# Antibody mutations at the surface of a bacterial DUF1858 domain

The target is a bacterial DUF1858 domain-containing protein, possibly represented here by a single domain, and the binder is an antibody Fv.

Target sequence: MIRKEMKIEDVLRKFPQTVAVFQRFGIDCADCQLSQYEDLEHGAKVHKIHLETLLKGLNDSLKT

Starting design: VH: EVKLEESGGGLVQPGGSMKLSCVASGFSFSLRVMNWVRQSPEKGLEWVAEINISAVPSGTHYAESVKGRFTISRDDSKSSVYLQMNNLRPEDTGIYYCTRGLGSRRAYWGQGTLVTVSA VL: DIVLTQSPASLAVSLGQRATISCRASESVSEGDVSFMNWFQQKPGQPPKLLIYSASNLGSGVPARFSGSGSGTDFSLNIHPMEEDDIAMYFCQQNGGFPRTFGGGTKLEIK

Backbone model:
């Protein structure tokens, strides 16, 4: 289960399928400092992304 | 500078095969989901296939019209994505675009390569 | 498949006025408060260029005179003020599900 306190870098490393989810939300993790230093809560805030919707999308990607 | 350069298009007869290539530069290719999208006057823009990063098993998706005939693949060492097209039909005619992040903030499309399937 | 229906198919707008293009999806392309509807501009001889992602966010380097709105199944692209550089085809595109689909396009011209 992906949680708001998890670092984005750790999420991408543990769950590579989440790359496509981040892209779908408009986040270009390869060009973004988001993944290196921030947890999901701060990253969602910085990029003006609704945290709960992002978390649902990320966790749904783990079910397949 | 971001670049996507498609190649391999041309004229092919129905039932034939063709392999398209797209060479990327200017970004971390291995970290990007890539797509093929085609365009024709009759059908407009039509998504063809998507490939996730290599770390994702079974990370490919296809339009129903091309399933079983087309195969998307990637080679991260060559920063390249490919589309193998078999049993080609006249309906497959169009300009084939390679895209980075179809709907992401920094989406980028190549210039396209023309595929013509005609007797 | 999620069918995207654009209207109008063709639109002529005077310089400086507002152009509005609609896109209706056959199924919702929203999850929660996020809508996976994108807008592209295409000029002759060029590939499509992203204008709007997630219904209302500007793509990189896109002028603020472009804006998007909508949720669920009904979406709009607005251009104000209309400039000569905006003469192009416009397409909506959804990432709400597989397969990814595009609208049929809207031709925008100067009146």
């Amino acid at each position: 289960m992906i949680r708001k306190e998890m670092k984005i870098e750790d999420v991408l490393r543990k769950f590579p399928q989440t790359v496509a989810v981040f892209q779908r939300f408009g986040i270009d993790c390869a060009d973004c400092q988001l993944s290196q230093y921030e947890d999901l809560e701060h990253g969602a805030k910085v990029h003006k992304i609704h945290l709960e919707t992002l978390l649902k999308g990320l966790n749904d990607s783990l079910k397949t | 500078e971001v670049k996507l350069e498609e190649s391999g298009g041309g004229l092919v007869q129905p039932g034939g095969s063709m392999k398209l290539s797209c060479v990327a530069s200017g970004f971390s290719f291995s970290l990007r989901v890539m797509n093929w999208v085609r365009q024709s006057p009759e059908k407009g823009l039509e998504w063809v296939a998507e490939i996730n990063i290599s770390a994702v098993p079974s990370g490919t998706h296809y339009a129903e019209s091309v399933k079983g005939r087309f195969t998307i693949s990637r080679d991260d060492s060559k920063s390249s994505v490919y589309l193998q097209m078999n049993n080609l039909r006249p309906e497959d005619t169009g300009i084939y675009y390679c895209t980075r992040g179809l709907g992401s903030r920094r989406a980028y499309w190549g210039q396209g390569t023309l595929v013509t399937v005609s007797a | 498949d999620i069918v995207l229906t654009q209207s109008p198919a063709s639109l002529a707008v005077s310089l400086g006025q507002r152009a509005t293009i609609s896109c209706r999806a056959s199924e919702s392309v929203s999850e929660g408060d996020v809508s996976f509807m994108n807008w592209f501009q295409q000029k002759p001889g060029q590939p499509p260029k992203l204008l709007i992602y997630s219904a209302s966010n500007l793509g990189s380097g896109v002028p603020a005179r472009f804006s998007g709105s909508g949720s669920g199944t009904d979406f709009s692209l607005n251009i104000h003020p209309m400039e000569e550089d905006d003469i192009a085809m416009y397409f909506c595109q959804q990432n709400g599900g597989f397969p990814r689909t595009f609208g049929g396009g809207t031709k925008l011209e100067i009146k």

The site combines helical residues, including P16 to A20 and Q23 to F25, with loops spanning G26 to D31 and K48 to H50. H: and L: mark the antibody's heavy and light chains, target residues have no prefix, and numbering is sequential along each chain. All structures and outcomes are computed rather than measured. Each round is compared with the baseline, the best design so far.

## Round 1: L:S54K

L:S54, in CDR-L2, only grazes R24 and F25. Lysine here is predicted to be harmless but no help, and is not kept. It packs on F25 and hydrogen-bonds to its backbone, but H:R32 and H:S104 lose contacts with D28, which may cancel the gain.

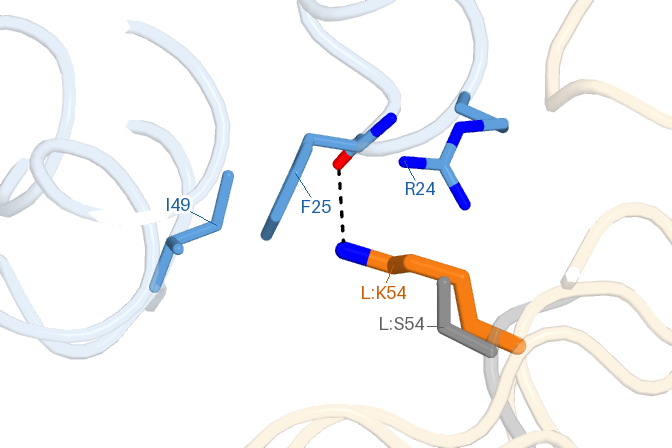
L:S54K beside R24, F25 and I49, with the old side chain gray, the new one orange and target residues blue. The close-ups each come from a single predicted structure, whose polar contacts are dashed; only those that persist from model to model count as bonds in the text.

## Round 2: H:I53N, L:F36Y and L:S54G

H:I53 packs on V19, L:F36 lies against R24 and F25, and L:S54 skims the same pair. The variant is predicted to bind more weakly and is dropped. With no reliable pose, the cause is uncertain, though asparagine may suit the nonpolar V19 poorly.

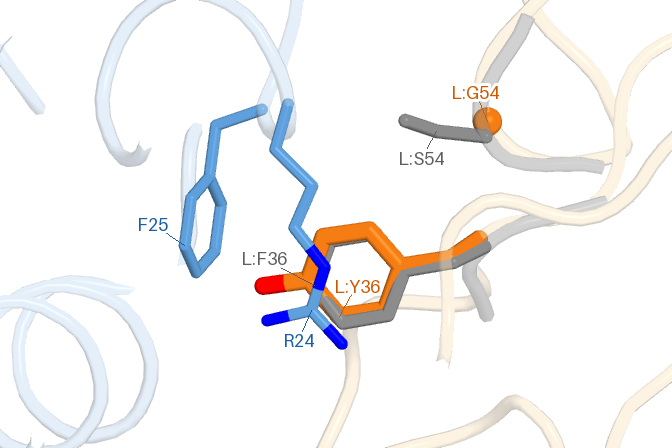
L:F36Y and L:S54G near R24 and F25, overlaid on the earlier pose.

## Round 3: H:R32Y, L:V34Y and L:N95S

H:R32 touches A30 and forms salt bridges with D28 and D31. L:V34 rests on F25 and T53, and L:N95 makes a backbone hydrogen bond to R24. Computed binding goes down, so the baseline stands. The complex cannot be placed confidently; lost charge pairing and crowding by the tyrosines are both plausible.

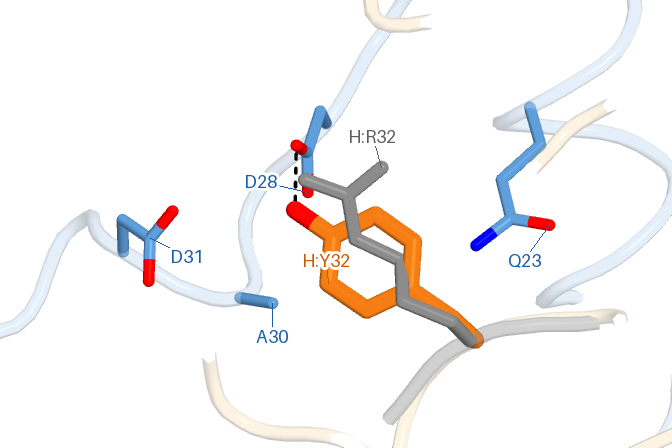
H:R32Y with Q23, D28, A30 and D31.

## Round 4: H:S28R, H:R32M and H:S104V

H:S28 scarcely reaches A30, H:R32 pairs with D28 and D31, and H:S104 touches G26 and hydrogen-bonds to D28. Together the mutations are predicted to strengthen binding greatly, and all enter the baseline.

H:R28 forms a salt bridge with E9, packs on A30 and bonds to it backbone to backbone. H:M32 packs on Q23 and A30, and H:V104 on Q23, G26 and D28. H:F27 now meets A30, while H:R100 takes over the salt bridge to D28. The gain probably comes from covering the loop with nonpolar groups while still pairing its acids, though no mutation can be credited alone.

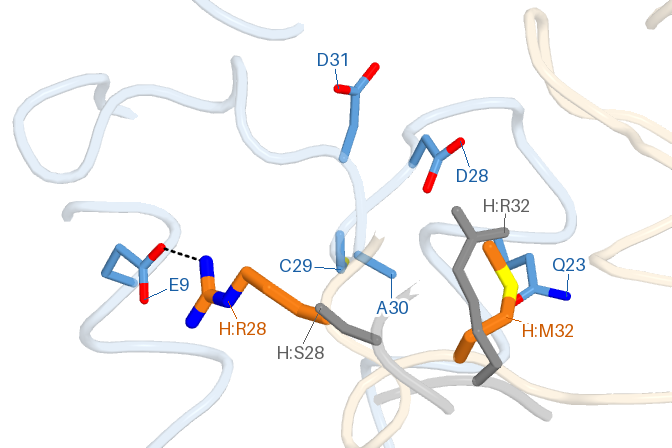
H:R32M and H:S28R with E9, Q23 and D28 to D31.

## Round 5: H:N52D and L:S54K

H:N52 lies at the edge of contact with A20, as L:S54 does with R24 and F25. This variant is predicted to bind more tightly and becomes the baseline. H:D52 remains peripheral, while L:K54 packs on F25 and G26 and hydrogen-bonds to the backbones of F25 and H47. Lysine's amine suits backbone carbonyls, but it brought no gain in round 1, so any benefit may depend on H:D52 or the round 4 mutations.

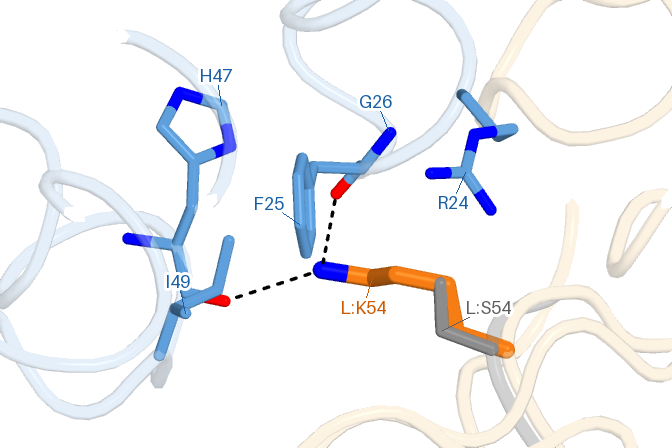
L:S54K with R24, F25, G26, H47 and I49.

## Round 6: H:G26E and H:V56L

H:G26 brushes C32, and H:V56 packs on P16 and Q17. Computed binding falls sharply, and neither mutation is retained. No dependable pose emerges. Glutamate may be unwelcome near an acidic loop, or leucine too long for its place.

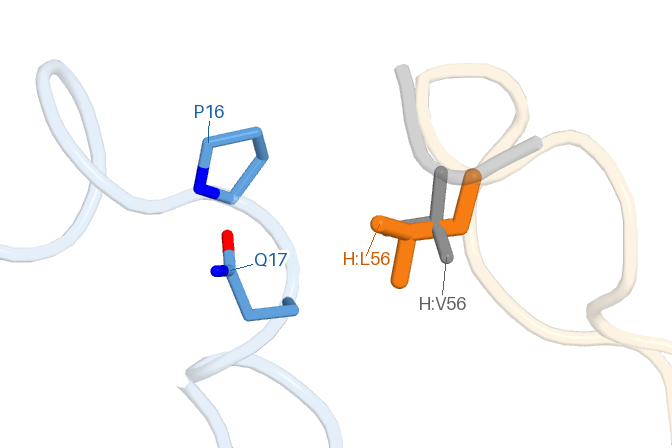
H:V56L beside P16 and Q17.

## Round 7: H:G101E

H:G101, in CDR-H3, makes marginal contact with Q23. Glutamate is predicted to be very harmful, so glycine stays. The pose is unresolved, but a charged side chain may lack room here or disturb a loop shape that requires glycine.

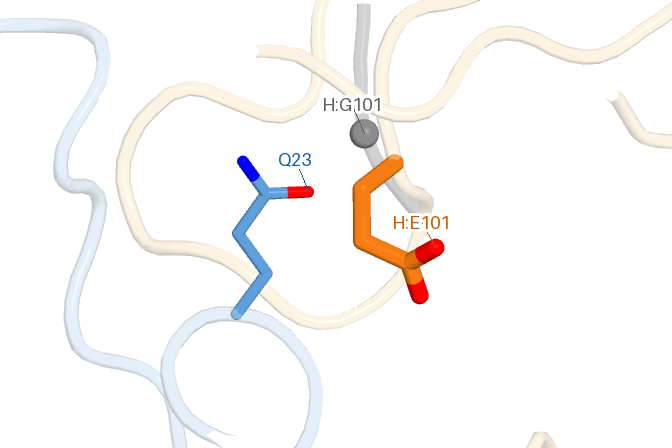
H:G101E beside Q23.

## Round 8: H:V104S and L:K54S

H:V104 covers Q23, G26 and D28, while L:K54 bonds to the F25 and H47 backbones. Restoring both serines is predicted to weaken binding greatly, and the baseline holds. H:S104 regains its hydrogen bond to D28 but gives up packing on Q23 and D28, and L:S54 hardly reaches the target. At least one of the larger side chains therefore appears important.

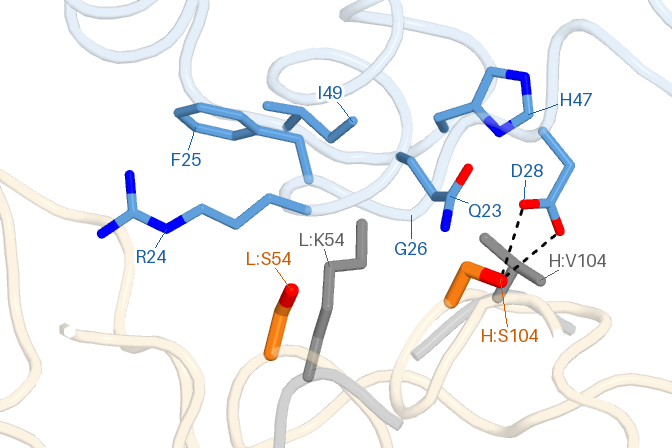
H:V104S and L:K54S with Q23 to G26, D28, H47 and I49.

## Round 9: H:G26S, H:R28K and L:K54R

H:G26 borders C32, H:R28 engages E9 and A30, and L:K54 contacts F25, G26 and H47. The variant is predicted to bind much more weakly and is discarded. H:S26 makes no stable contact. H:K28 still packs on A30 but loses the backbone bond and the E9 salt bridge, perhaps for lack of arginine's reach. L:R54 adds a bond to the K48 backbone and shifts from G26 to I49, which evidently does not compensate.

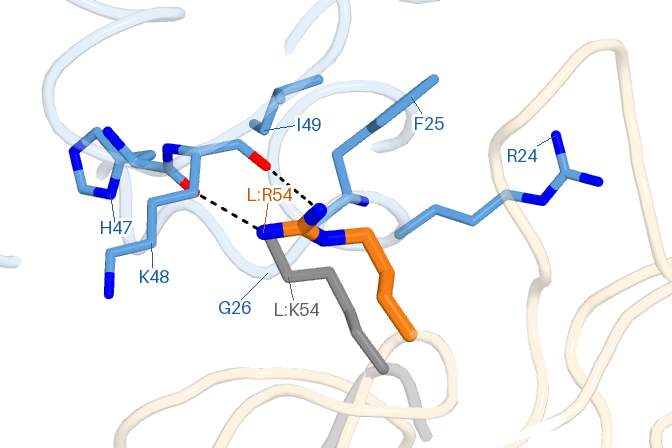
L:K54R with R24 to G26 and H47 to I49.

## Round 10: H:F27W

H:F27 packs on A30. Tryptophan sends computed binding far down and is not adopted. The larger ring barely meets A30, H:R28 loses its backbone bond there, and H:V104 leaves G26 and D28. The extra bulk seems to unseat neighboring contacts.

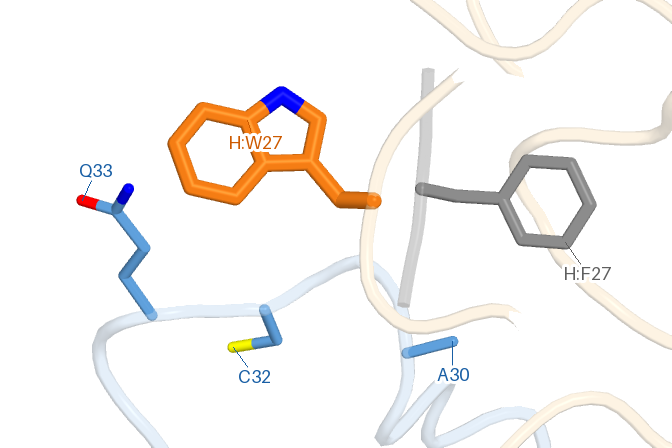
H:F27W near A30, C32 and Q33.

## Round 11: H:D52L and L:N95S

H:D52 only skirts A20, and L:N95 now only skirts R24. The pair is predicted to be strongly harmful and is set aside. H:L52 packs on V19 and A20, while L:S95 stays marginal. However, H:V33 loses A20 and its backbone bond to Q23, and H:V56 loses Q17, suggesting that leucine displaces better contacts.

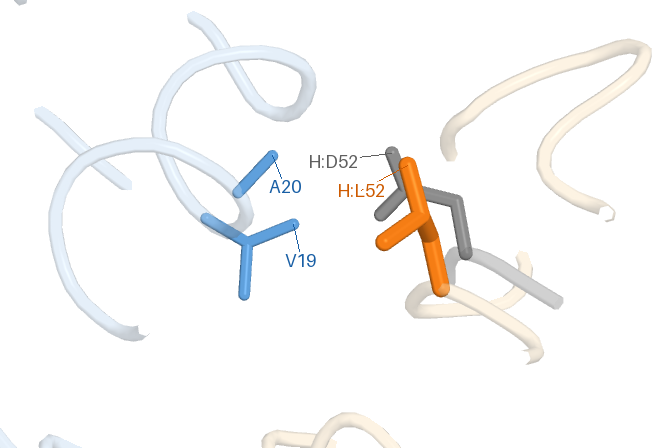
H:D52L beside V19 and A20.

## Round 12: H:I53F

H:I53 sits against P16 and V19. With phenylalanine the design is predicted to bind far more weakly, so isoleucine remains. No trustworthy pose is found. Alongside round 2, this suggests a place for a compact aliphatic side chain.

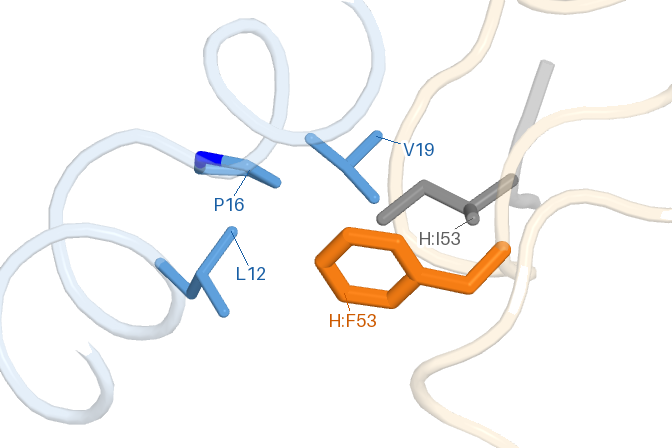
H:I53F with L12, P16 and V19.

## Round 13: H:M32L

H:M32 spans Q23 and A30. Leucine is predicted to weaken binding and is not carried forward. It keeps A30 but misses Q23, and H:F27 loses A30. An unbranched, flexible chain probably fits this space better.

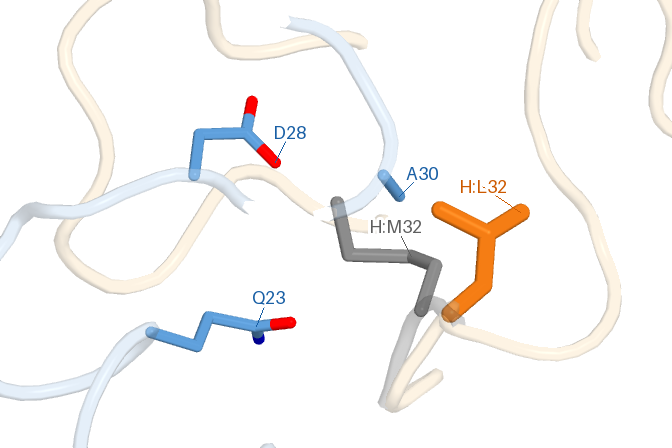
H:M32L with Q23, D28 and A30.

## Round 14: H:G26A, H:R100L and L:G96D

H:G26 and L:G96 lightly touch C32 and R24, respectively, and H:R100 pairs with D28. Computed binding drops steeply, leaving the baseline unchanged. L:D96 gains a salt bridge to R24, but H:L100 cannot replace the one to D28, and H:A26 has no lasting contact. Leaving D28 without its partner is a likely cost, although either glycine may also matter.

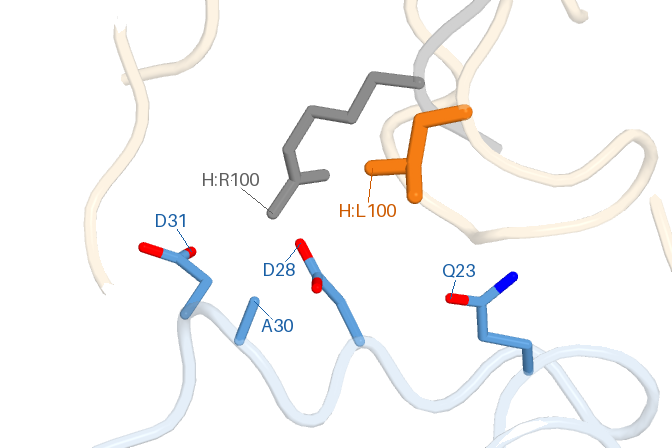
H:R100L with Q23, D28, A30 and D31.

## Round 15: L:F36M

L:F36 packs on R24 and F25. Methionine is predicted to be helpful and joins the baseline. It keeps both partners, and L:E31 now also packs on F25. A slimmer, flexible side chain may let CDR-L1 settle closer around that ring.

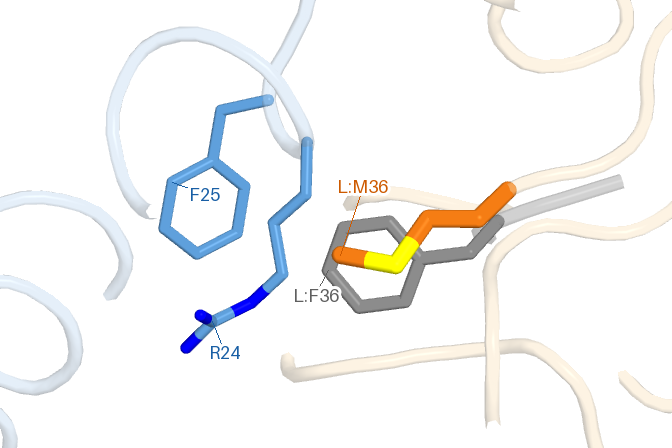
L:F36M beside R24 and F25.

## Round 16: H:F27I, H:L31P and H:V33P

H:F27 contacts A30, H:L31 contacts C29 and A30, and H:V33 packs on A20 and Q23, with a backbone bond to Q23. The set is predicted to weaken binding severely and is rejected. The pose is too uncertain to interpret, but prolines restrict the backbone and remove its amide hydrogen, which could disrupt CDR-H1.

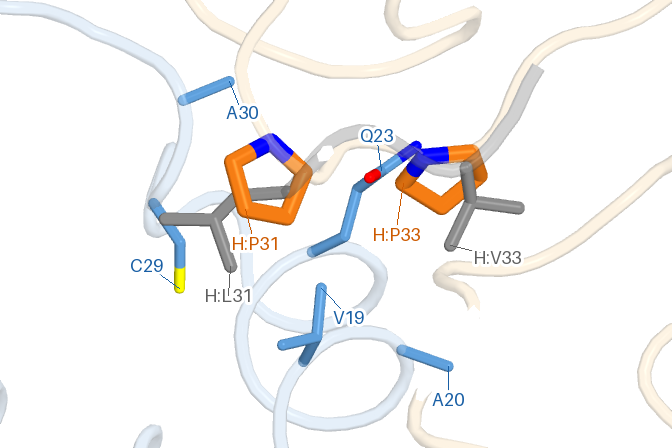
H:L31P and H:V33P overlaid on the earlier pose, with V19, A20, Q23, C29 and A30.

## Round 17: L:K54R

L:K54 packs on F25 and G26 and bonds to the F25 and H47 backbones. Arginine alone lowers computed binding, so lysine is kept. Those hydrogen bonds survive, but packing moves from G26 to I49. L:D33 loses I49 and its bond to the H50 backbone, and H:V56 loses Q17. The broader guanidinium group may compete with CDR-L1 for space.

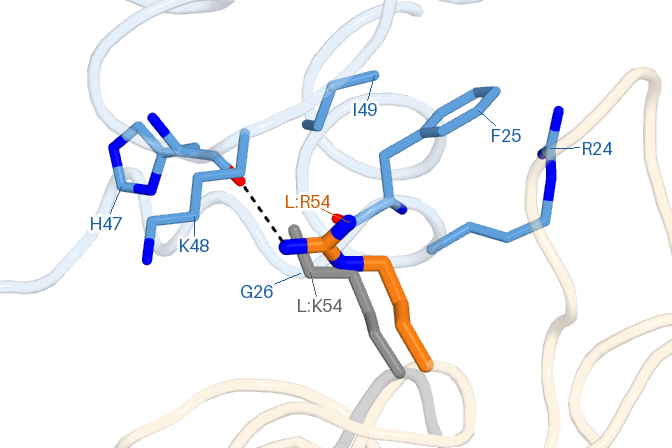
L:K54R with R24, F25, G26, H47, K48 and I49.

## The final design and the target's preferences

The best design comes from round 15 and carries H:S28R, H:R32M, H:N52D, H:S104V, L:F36M and L:S54K. It is predicted to bind far more tightly than the start, with a confidently modelled interface.

Final design: VH: EVKLEESGGGLVQPGGSMKLSCVASGFRFSLMVMNWVRQSPEKGLEWVAEIDISAVPSGTHYAESVKGRFTISRDDSKSSVYLQMNNLRPEDTGIYYCTRGLGVRRAYWGQGTLVTVSA VL: DIVLTQSPASLAVSLGQRATISCRASESVSEGDVSMMNWFQQKPGQPPKLLIYKASNLGSGVPARFSGSGSGTDFSLNIHPMEEDDIAMYFCQQNGGFPRTFGGGTKLEIK

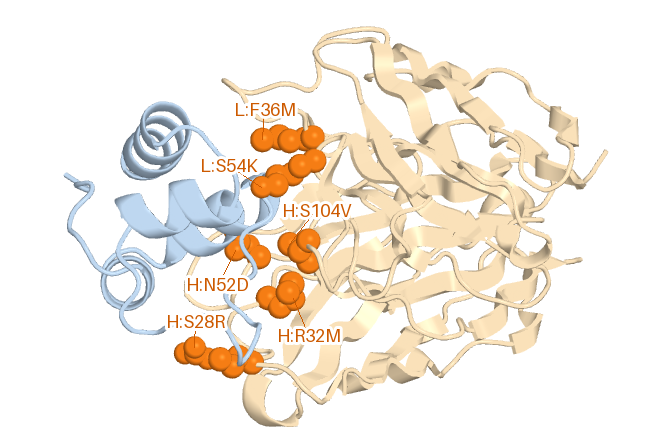
The final complex, with the target pale blue, the binder pale orange and side chains that differ from the start as orange spheres.

The predictions favor nonpolar cover of the G26 to D31 loop, bordered by positive charge. H:F27, H:L31 and H:M32 gather around A30, and H:V104 covers Q23, G26 and D28. Arginines H:R28, H:R100 and H:R106 pair with E9, D28 and D31, respectively. The helix from P16 to Q23 appears to suit the compact aliphatic side chains of H:V33, H:I53 and H:V56.

On the light chain, the predictions favor flexible L:M36 against R24 and F25, and lysine over arginine at L:54 for the F25 and H47 backbones. L:E31 pairs with R24, and L:D33 hydrogen-bonds to H50 and T53.

They disfavor larger rings at H:27 and H:53, leucine at H:32 and glutamate at H:101. On evidence from combined mutations only, they also argue against replacing H:G26, placing leucine at H:52, removing the interface arginines at H:28 and H:100, or adding prolines to CDR-H1. A new contact seems worthwhile only when the surrounding ones stay largely in place.